Shaping an antibody Fv against a Chitinophaga helix-turn-helix protein

Picture an aspartate on a helix, its negative charge set between a lysine and a leucine. It belonged to our target, a helix-turn-helix protein from Chitinophaga. Every structure and binding outcome here was predicted by computation, and none was measured in an experiment.

The target sequence was: MAGKKSEKLDQEYYKRLGKRIKDLRISAGYKNADFFAYDHGIGRSQYSEYERGKDMRLSTLRKLAVAHGITVDVLLKGLA

The starting antibody Fv was: VH: QVQLQQSGPELVRPGASVKMSCKASGYNFIFNGMHWVKQRPGQALEWIGMIHTRSGRTTLNQKFRGKATLNVDKSSNTAYMQLSSLTSEDSAVYYCARSFQGLNYWGQGTTLTVSS VL: DIQMTQSPASLSASVGETVTITCRASENIEEYLTWYQQKQGKSPQLLVYNANKLAEGVPSRFSGSGSGTQFSLKINSLQPEDFGGYFCQHSKDTPRTFGGGTKLEVK

In silico complex, binder last:
């Protein structure tokens, strides 16, 4: 019971993060997610999954922050 | 602090070409795309295109294909736009703007006057 | 191309009034709608991104709303510095088309 509620809260957070990184990609001028992933050294199939709420490694999170010229704390601000 | 410094006003004759610049400072130039926008006096803004400053990949409004060419020089943190085959319709103020959550910083504009 | 129809083209109002400017997209643009303010002789300045998120430093009397094809910018309790031009822009697709603009003038 408690583990099921915790998993749901985690998934909701990952979806909010995925939406954030999609919004940032669109703002950066990348209509095509594959071009964004290619230009920033992120696996193309993995990247589309991150936008949809897949959990990611810290190293990927740092790449996304660098790709947008921000720090990780700025990338995550307001998602909790 | 982010600044976009554009080159000075240009007065040119029809048929000529012009190249304007937009020098960026206060952020890492290769992280944000650079957009170019046209505004004729008293008119709406018109999106020309953008350049992904890291890769050099461009996306142009089809209306400006053959008219505008976008480039960057990463070593000087400068974006360039060349306009060719100038006519009086090209007389306008041209802005560069940095893209991050919208066009959040704009240059001061370069005024182009095309006169016979 | 996605067309942005902005209305009204001009609007007269007094300090302290509340005004609403609208922007309609010819296609679904989700929330990828941005509002700019441009004062006479100056560069545009970002007000709202992603339909309803205020840019840094923008007063809370500004608010954006809408999604899909219908969007609004509301300015509560107009201040003297709020008079000027307002433009919407979509970022859903290429070209990133602007609306025709709204000139907000003091009555």
């Amino acid at each position: 019971m408690a583990g099921k509620k915790s998993e749901k809260l985690d998934q909701e957070y990952y979806k909010r993060l995925g939406k954030r990184i999609k919004d940032l990609r669109i703002s950066a001028g990348y209509k095509n997610a594959d071009f964004f992933a290619y230009d920033h050294g992120i696996g193309r199939s993995q990247y589309s999954e991150y936008e949809r709420g897949k959990d990611m490694r810290l190293s990927t999170l740092r790449k996304l922050a660098v790709a947008h010229g921000i720090t990780v704390d700025v990338l995550l601000k307001g998602l909790a | 602090q982010v600044q976009l410094q554009q080159s000075g006003p240009e007065l040119v004759r029809p048929g000529a070409s012009v190249k304007m610049s937009c020098k960026a400072s206060g952020y890492n130039f290769i992280f944000n795309g650079m957009h170019w926008v046209k505004q004729r006096p008293g008119q709406a803004l018109e999106w020309i295109g953008m350049i992904h400053t890291r890769s050099g990949r461009t996306t142009l409004n089809q209306k400006f294909r053959g008219k505008a060419t976008l480039n960057v020089d990463k070593s000087s943190n400068t974006a360039y736009m060349q306009l060719s085959s100038l006519t009086s319709e090209d007389s306008a103020v041209y802005y560069c703007a940095r893209s991050f959550q919208g066009l959040n910083y704009w240059g001061q504009g370069t005024t182009l006057t095309v006169s016979s | 191309d996605i067309q942005m129809t902005q209305s009204p083209a001009s609007l007269s109002a007094s300090v302290g009034e509340t005004v609403t400017i609208t922007c309609r997209a010819s296609e679904n643009i989700e929330e990828y709608l941005t509002w700019y303010q441009q004062k006479q002789g100056k560069s545009p300045q970002l007000l709202v991104y992603n339909a309803n998120k205020l840019a840094e430093g923008v007063p809370s009397r500004f608010s954006g709303s809408g999604s899909g094809t219908q969007f609004s910018l509301k300015i509560n309790s107009l201040q003297p510095e709020d008079f000027g031009g307002y433009f919407c822009q979509h970022s859903k697709d290429t070209p990133r088309t602007f609306g025709g603009g709204t000139k907000l003038e003091v009555k």

I numbered each chain sequentially, without an antibody numbering scheme. Each mutant was built on the best design so far, which I called the reference, and compared with it.

1. We began with light-chain p.Tyr32Gln, in CDR-L1. The starting Fv had no reliable placement on the target, so the tyrosine had no assignable contacts. Here's what the replacement did: it lowered predicted affinity. The mutant could not be placed either, which left the drop unexplained.

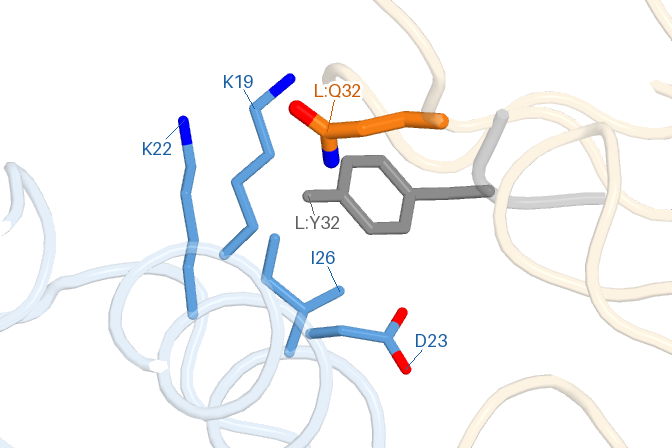
Light-chain p.Tyr32Gln with target Lys19, Lys22, Asp23 and Ile26, showing the old side chain in gray, the new in orange and the target in blue. Each close-up shows one of several predicted models, with close polar atoms joined by dashes; the text counts only contacts that most of the models share.

2. Next came light-chain p.Ser91Ile, in CDR-L3, where the serine's partners were likewise unknown. This mutant's predicted affinity increased, and it became the reference. The isoleucine rested against target Ile26 and Ser27, suggesting that a larger nonpolar side chain gave the Fv a foothold on the helix.

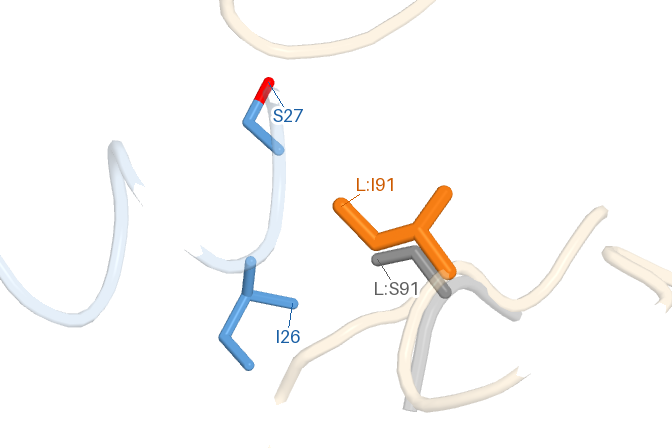
Light-chain p.Ser91Ile with target Ile26 and Ser27.

3. Heavy-chain p.Asn32Arg/p.Ser99Val came with light-chain p.Glu31Trp. The CDR-H1 asparagine had grazed target His68, and the CDR-H3 serine had hydrogen-bonded to the backbone of target Ser27. The CDR-L1 glutamate had formed a salt bridge with target Lys19 while lying near the similarly charged Asp23. The mutant was predicted to be strongly affinity-enhancing, and all three replacements were carried forward. Arginine hydrogen-bonded to the His68 backbone, valine brushed target Ser27 and Ala28, and tryptophan lay against Lys19 and Asp23, hydrogen-bonding to the latter. Light-chain Glu30 lost its salt bridge to target Lys22. Relief of charge repulsion may have helped, but no replacement was tested alone.

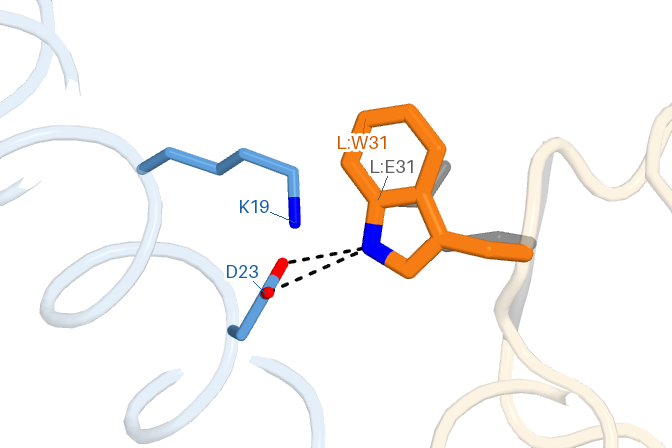
Light-chain p.Glu31Trp with target Lys19 and Asp23.

4. Heavy-chain p.Phe31Leu changed a CDR-H1 ring that had rested on target Gly69. Here's what it did: it sharply lowered predicted affinity. The Fv shifted, and leucine only skimmed target Tyr38. A flat ring probably covered the exposed backbone of glycine better than a branched side chain could.

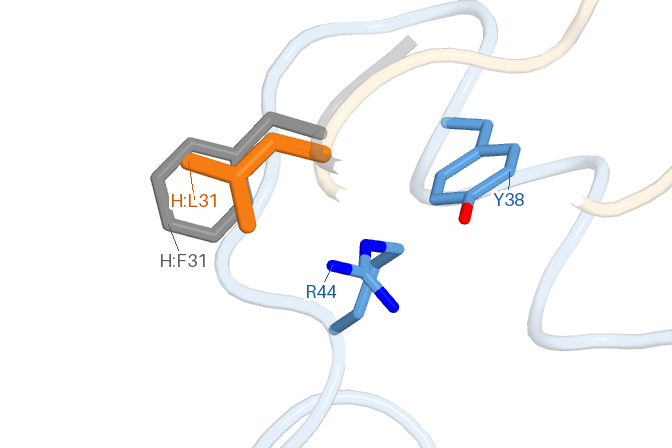
Heavy-chain p.Phe31Leu with target Tyr38 and Arg44, the old binder superimposed on the new pose.

5. Heavy-chain p.Arg57His, in CDR-H2, replaced the salt-bridge partner of target Asp39. Predicted affinity decreased steeply, and no dependable binding position remained. Histidine, shorter and mostly neutral, presumably could not maintain the charge pair.

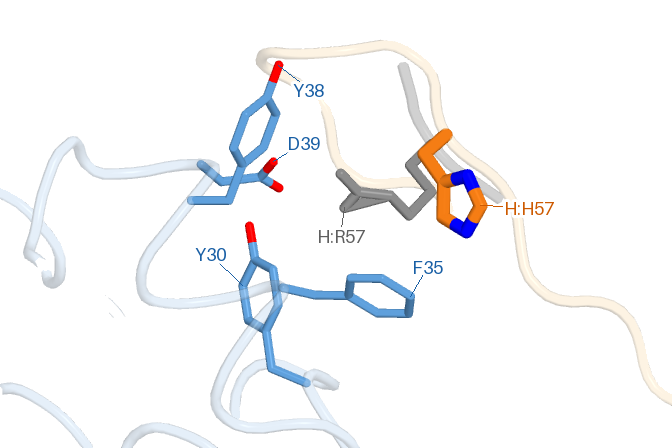
Heavy-chain p.Arg57His overlaid on the earlier pose, with target Tyr30, Phe35, Tyr38 and Asp39.

6. Light-chain p.Tyr32Lys/p.Asn50Ile/p.Asp93Asn spanned all three light-chain CDRs. The tyrosine had hydrogen-bonded to target Asp23 and pressed against both it and Ile26. The asparagine had grazed Asp23, and the aspartate had lain against target Lys31 in a salt bridge. The mutant was modelled as strongly affinity-lowering, with no clear docking arrangement. Losing the ring, the charge pair or both could have been responsible.

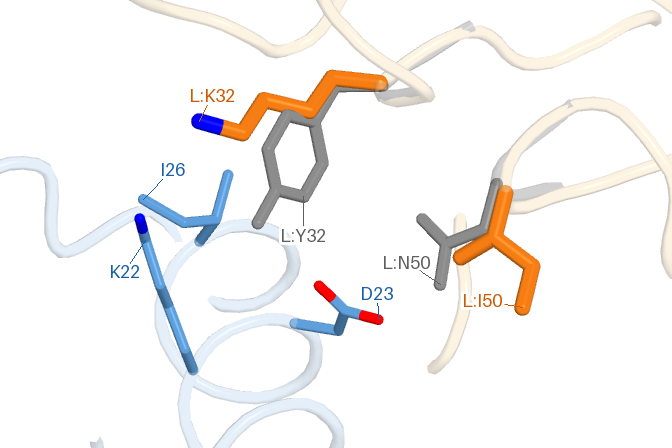
Light-chain p.Tyr32Lys/p.Asn50Ile overlaid on the earlier pose, with target Lys22, Asp23 and Ile26.

7. In light-chain p.Trp31Glu/p.Ile91Met/p.Asp93Ser, the outgoing tryptophan had engaged target Lys19 and Asp23, the isoleucine Ile26 and Ser27, and the aspartate Lys31. Here's what the trio did: it greatly reduced predicted affinity. The Fv could not be reliably placed. Returning a negative charge near Asp23 was one plausible cause among several.

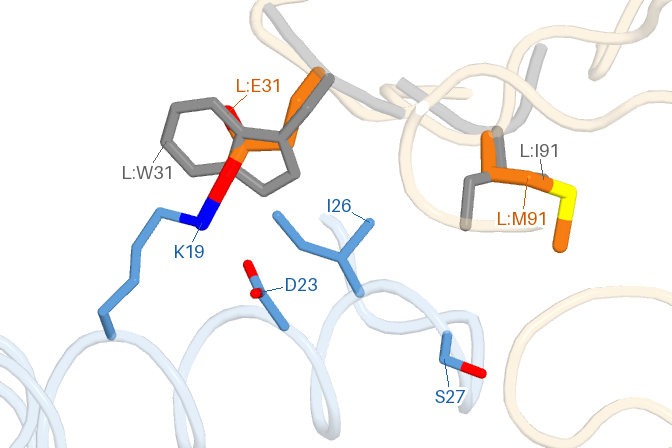
Light-chain p.Trp31Glu/p.Ile91Met with target Lys19, Asp23, Ile26 and Ser27.

8. Heavy-chain p.His52Asn/p.Ser55Ile, in CDR-H2, accompanied light-chain p.Tyr32Asn. The histidine had leaned on the target loop at Gly29 and Tyr30, the serine had brushed Asp39, and the tyrosine had held Asp23 and Ile26. Computed affinity decreased sharply, and the binding geometry became uncertain. Trading two rings for small amides may have removed too much packing surface.

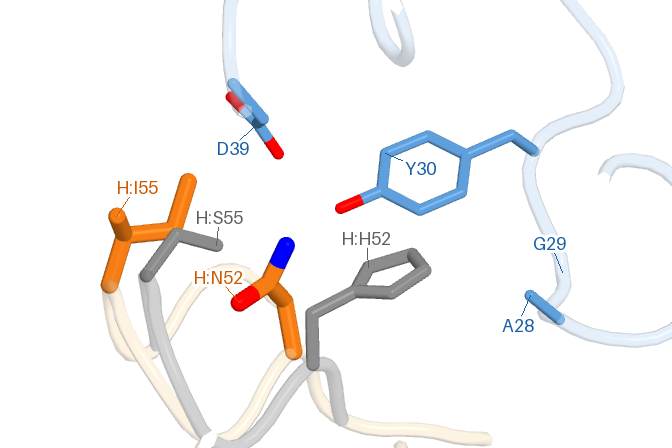
Heavy-chain p.His52Asn/p.Ser55Ile overlaid on the earlier pose, with target Ala28, Gly29, Tyr30 and Asp39.

9. Heavy-chain p.Arg32Pro/p.Phe100Ile came with light-chain p.Arg96Ile. Both arginines had hydrogen-bonded to target backbone, the heavy-chain one at His68 and the light-chain one at Ile26 and Ser27. The CDR-H3 phenylalanine had nestled against target Leu24 and Ile70. The combination was predicted to be strongly affinity-lowering. Proline met target Ala28 and His68, heavy-chain Ile100 kept only Ile70, and light-chain Ile96 found no lasting partner. Heavy-chain Arg98 gained a hydrogen bond to the His68 backbone, but heavy-chain Phe31 and Gln101 and light-chain Trp31 each lost an interaction, so the cost seemed spread across the interface.

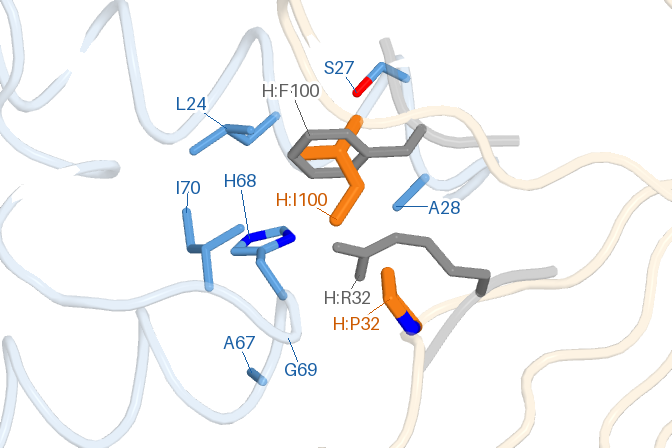
Heavy-chain p.Arg32Pro/p.Phe100Ile with target Leu24, Ser27, Ala28 and Ala67 through Ile70.

10. Light-chain p.Tyr32Glu put an acid in place of the ring on target Asp23 and Ile26. Here's what that did: it cut predicted affinity severely. No trustworthy complex emerged. Repulsion from Asp23 may have compounded the loss of the ring.

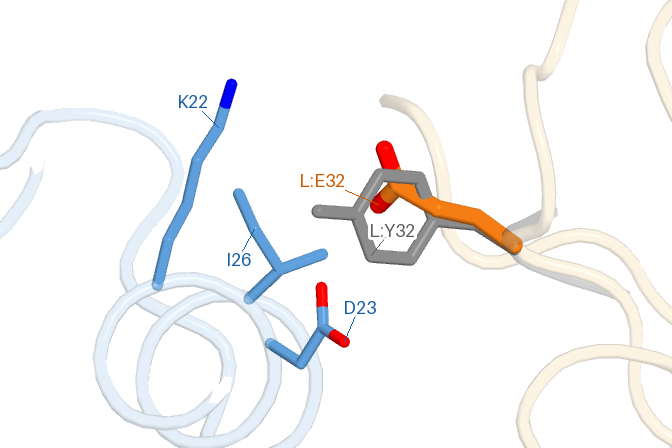
Light-chain p.Tyr32Glu overlaid on the earlier pose, with target Lys22, Asp23 and Ile26.

11. Light-chain p.Asp93Phe exchanged the CDR-L3 salt-bridge partner of target Lys31 for an aromatic residue. The mutant's predicted affinity decreased. Phenylalanine made no persistent target contact, suggesting that bulk could not substitute for a negative charge near this lysine.

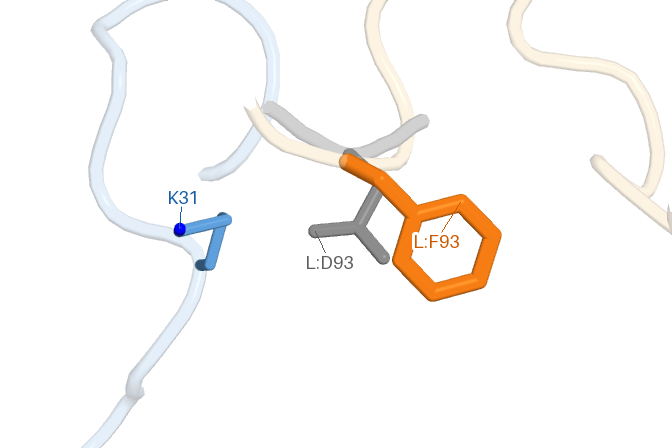
Light-chain p.Asp93Phe with target Lys31.

12. Heavy-chain p.Phe100Ile joined light-chain p.Tyr32Lys/p.Ile91Thr. The phenylalanine had covered target Leu24 and Ile70, while the light-chain pair had covered Asp23, Ile26 and Ser27. The mutant was computed to be strongly affinity-lowering, and its placement was unresolved. Reduced nonpolar packing was a likely cause, though the three effects could not be separated.

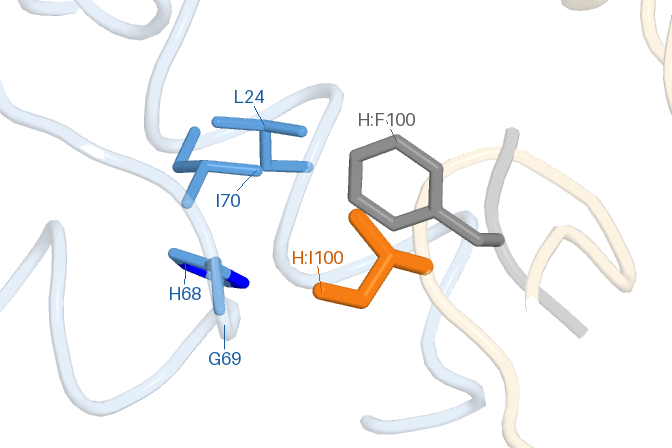
Heavy-chain p.Phe100Ile with target Leu24, His68, Gly69 and Ile70.

13. Light-chain p.Tyr32Leu offered a nonpolar side chain where tyrosine had met target Asp23 and Ile26. Here's what it did: it greatly lowered predicted affinity, leaving no convincing pose. Since glutamine and glutamate had also fallen short, this position probably needed the ring and hydroxyl together.

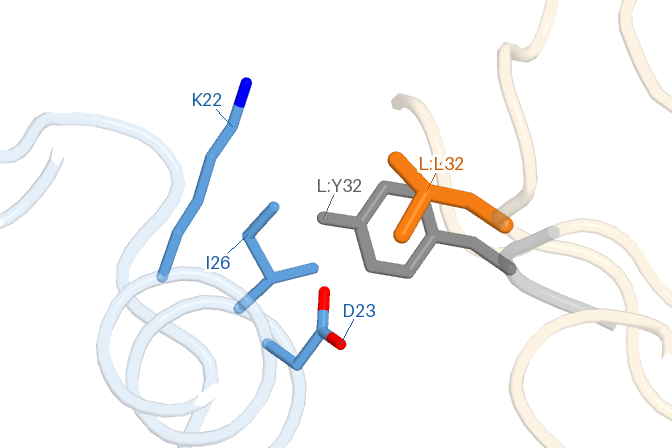
Light-chain p.Tyr32Leu with target Lys22, Asp23 and Ile26.

14. Light-chain p.Ile91Val trimmed one carbon from the side chain lying against target Ile26 and Ser27. Modelled affinity decreased steeply, and the Fv had no well-defined position. Valine, like the original serine, may have been too short to fill the space.

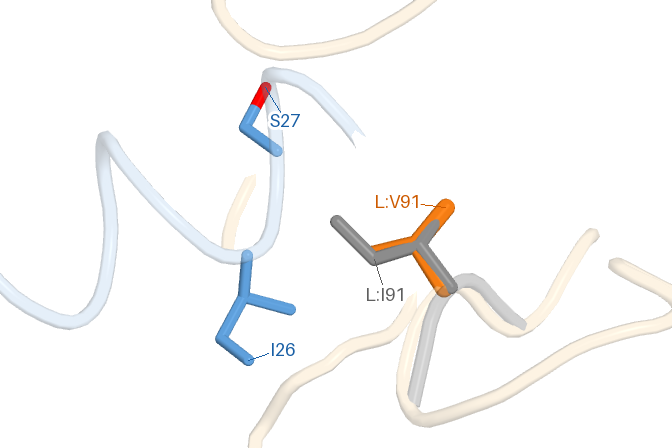
Light-chain p.Ile91Val overlaid on the earlier pose, with target Ile26 and Ser27.

15. Heavy-chain p.Phe31Met/p.Arg32Lys and light-chain p.Asp93Val changed the partners of target Gly69, His68 and Lys31, respectively. The set was predicted to be strongly affinity-lowering. Methionine lay along target Val66, Ala67 and Gly69, lysine hydrogen-bonded to the His68 and Gly69 backbone, and valine had no stable partner. The missing salt bridge may have contributed, but the contacts did not readily explain so large a fall.

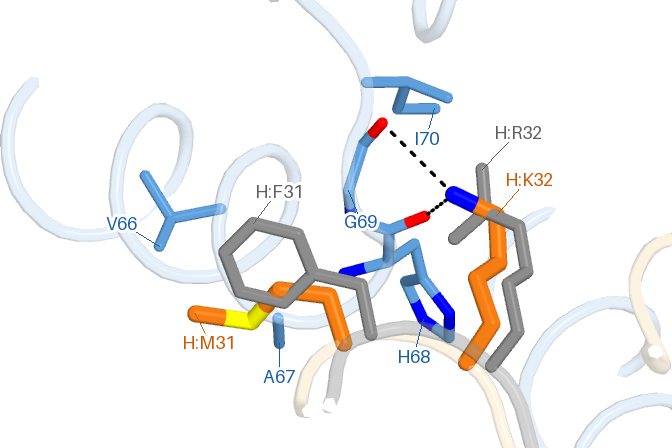
Heavy-chain p.Phe31Met/p.Arg32Lys with target Val66 through Ile70.

16. Light-chain p.Arg96Glu reversed the charge of a CDR-L3 residue that had hydrogen-bonded to the backbone of target Ile26 and Ser27. Predicted affinity increased, and this mutant became the reference. Glutamate lay against target Lys31 and took over the salt bridge from light-chain Asp93, while light-chain Ile91 gained a backbone hydrogen bond to that lysine. Heavy-chain Met50 lost its packing against target Gly29. The new arrangement around Lys31 apparently outweighed the losses.

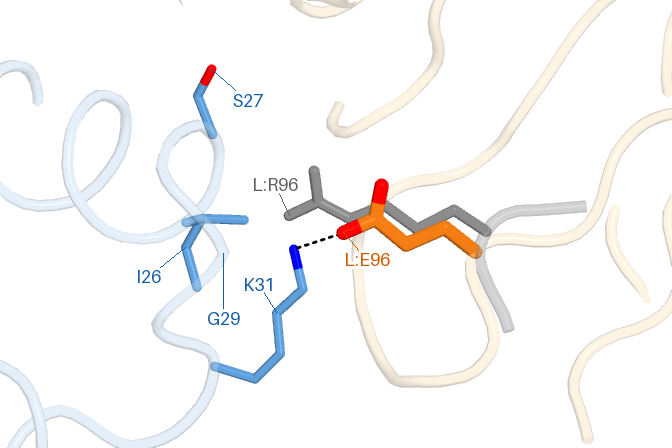
Light-chain p.Arg96Glu with target Ile26, Ser27, Gly29 and Lys31.

That mutant was the best overall, with a confidently modelled interface and predicted binding far better than at the start. It carried heavy-chain p.Asn32Arg/p.Ser99Val and light-chain p.Glu31Trp/p.Ser91Ile/p.Arg96Glu.

Its sequence was: VH: QVQLQQSGPELVRPGASVKMSCKASGYNFIFRGMHWVKQRPGQALEWIGMIHTRSGRTTLNQKFRGKATLNVDKSSNTAYMQLSSLTSEDSAVYYCARVFQGLNYWGQGTTLTVSS VL: DIQMTQSPASLSASVGETVTITCRASENIEWYLTWYQQKQGKSPQLLVYNANKLAEGVPSRFSGSGSGTQFSLKINSLQPEDFGGYFCQHIKDTPETFGGGTKLEVK

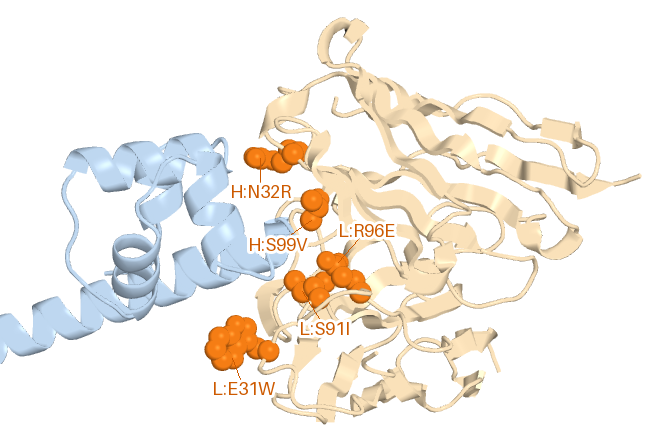
The whole final complex, with the target pale blue, the binder pale orange and side chains that differed from the start as orange spheres.

So what did this target want? Along its helix from Lys19 to Ser27, the predictions favored light-chain Trp31 and Tyr32, aromatics able to hydrogen-bond to target Asp23, and the full nonpolar reach of light-chain Ile91. They favored opposite charges too: light-chain Glu96 for target Lys31, and heavy-chain Arg57 for target Asp39. At target Gly69, they preferred the ring of heavy-chain Phe31. Heavy-chain Arg32 added backbone hydrogen bonds, and heavy-chain His52 and Phe100 added ring packing, though these three were only varied in combinations. The predictions argued against giving up those rings, shortening the isoleucine, putting an acid beside target Asp23, or leaving target Lys31 or Asp39 without a charged partner.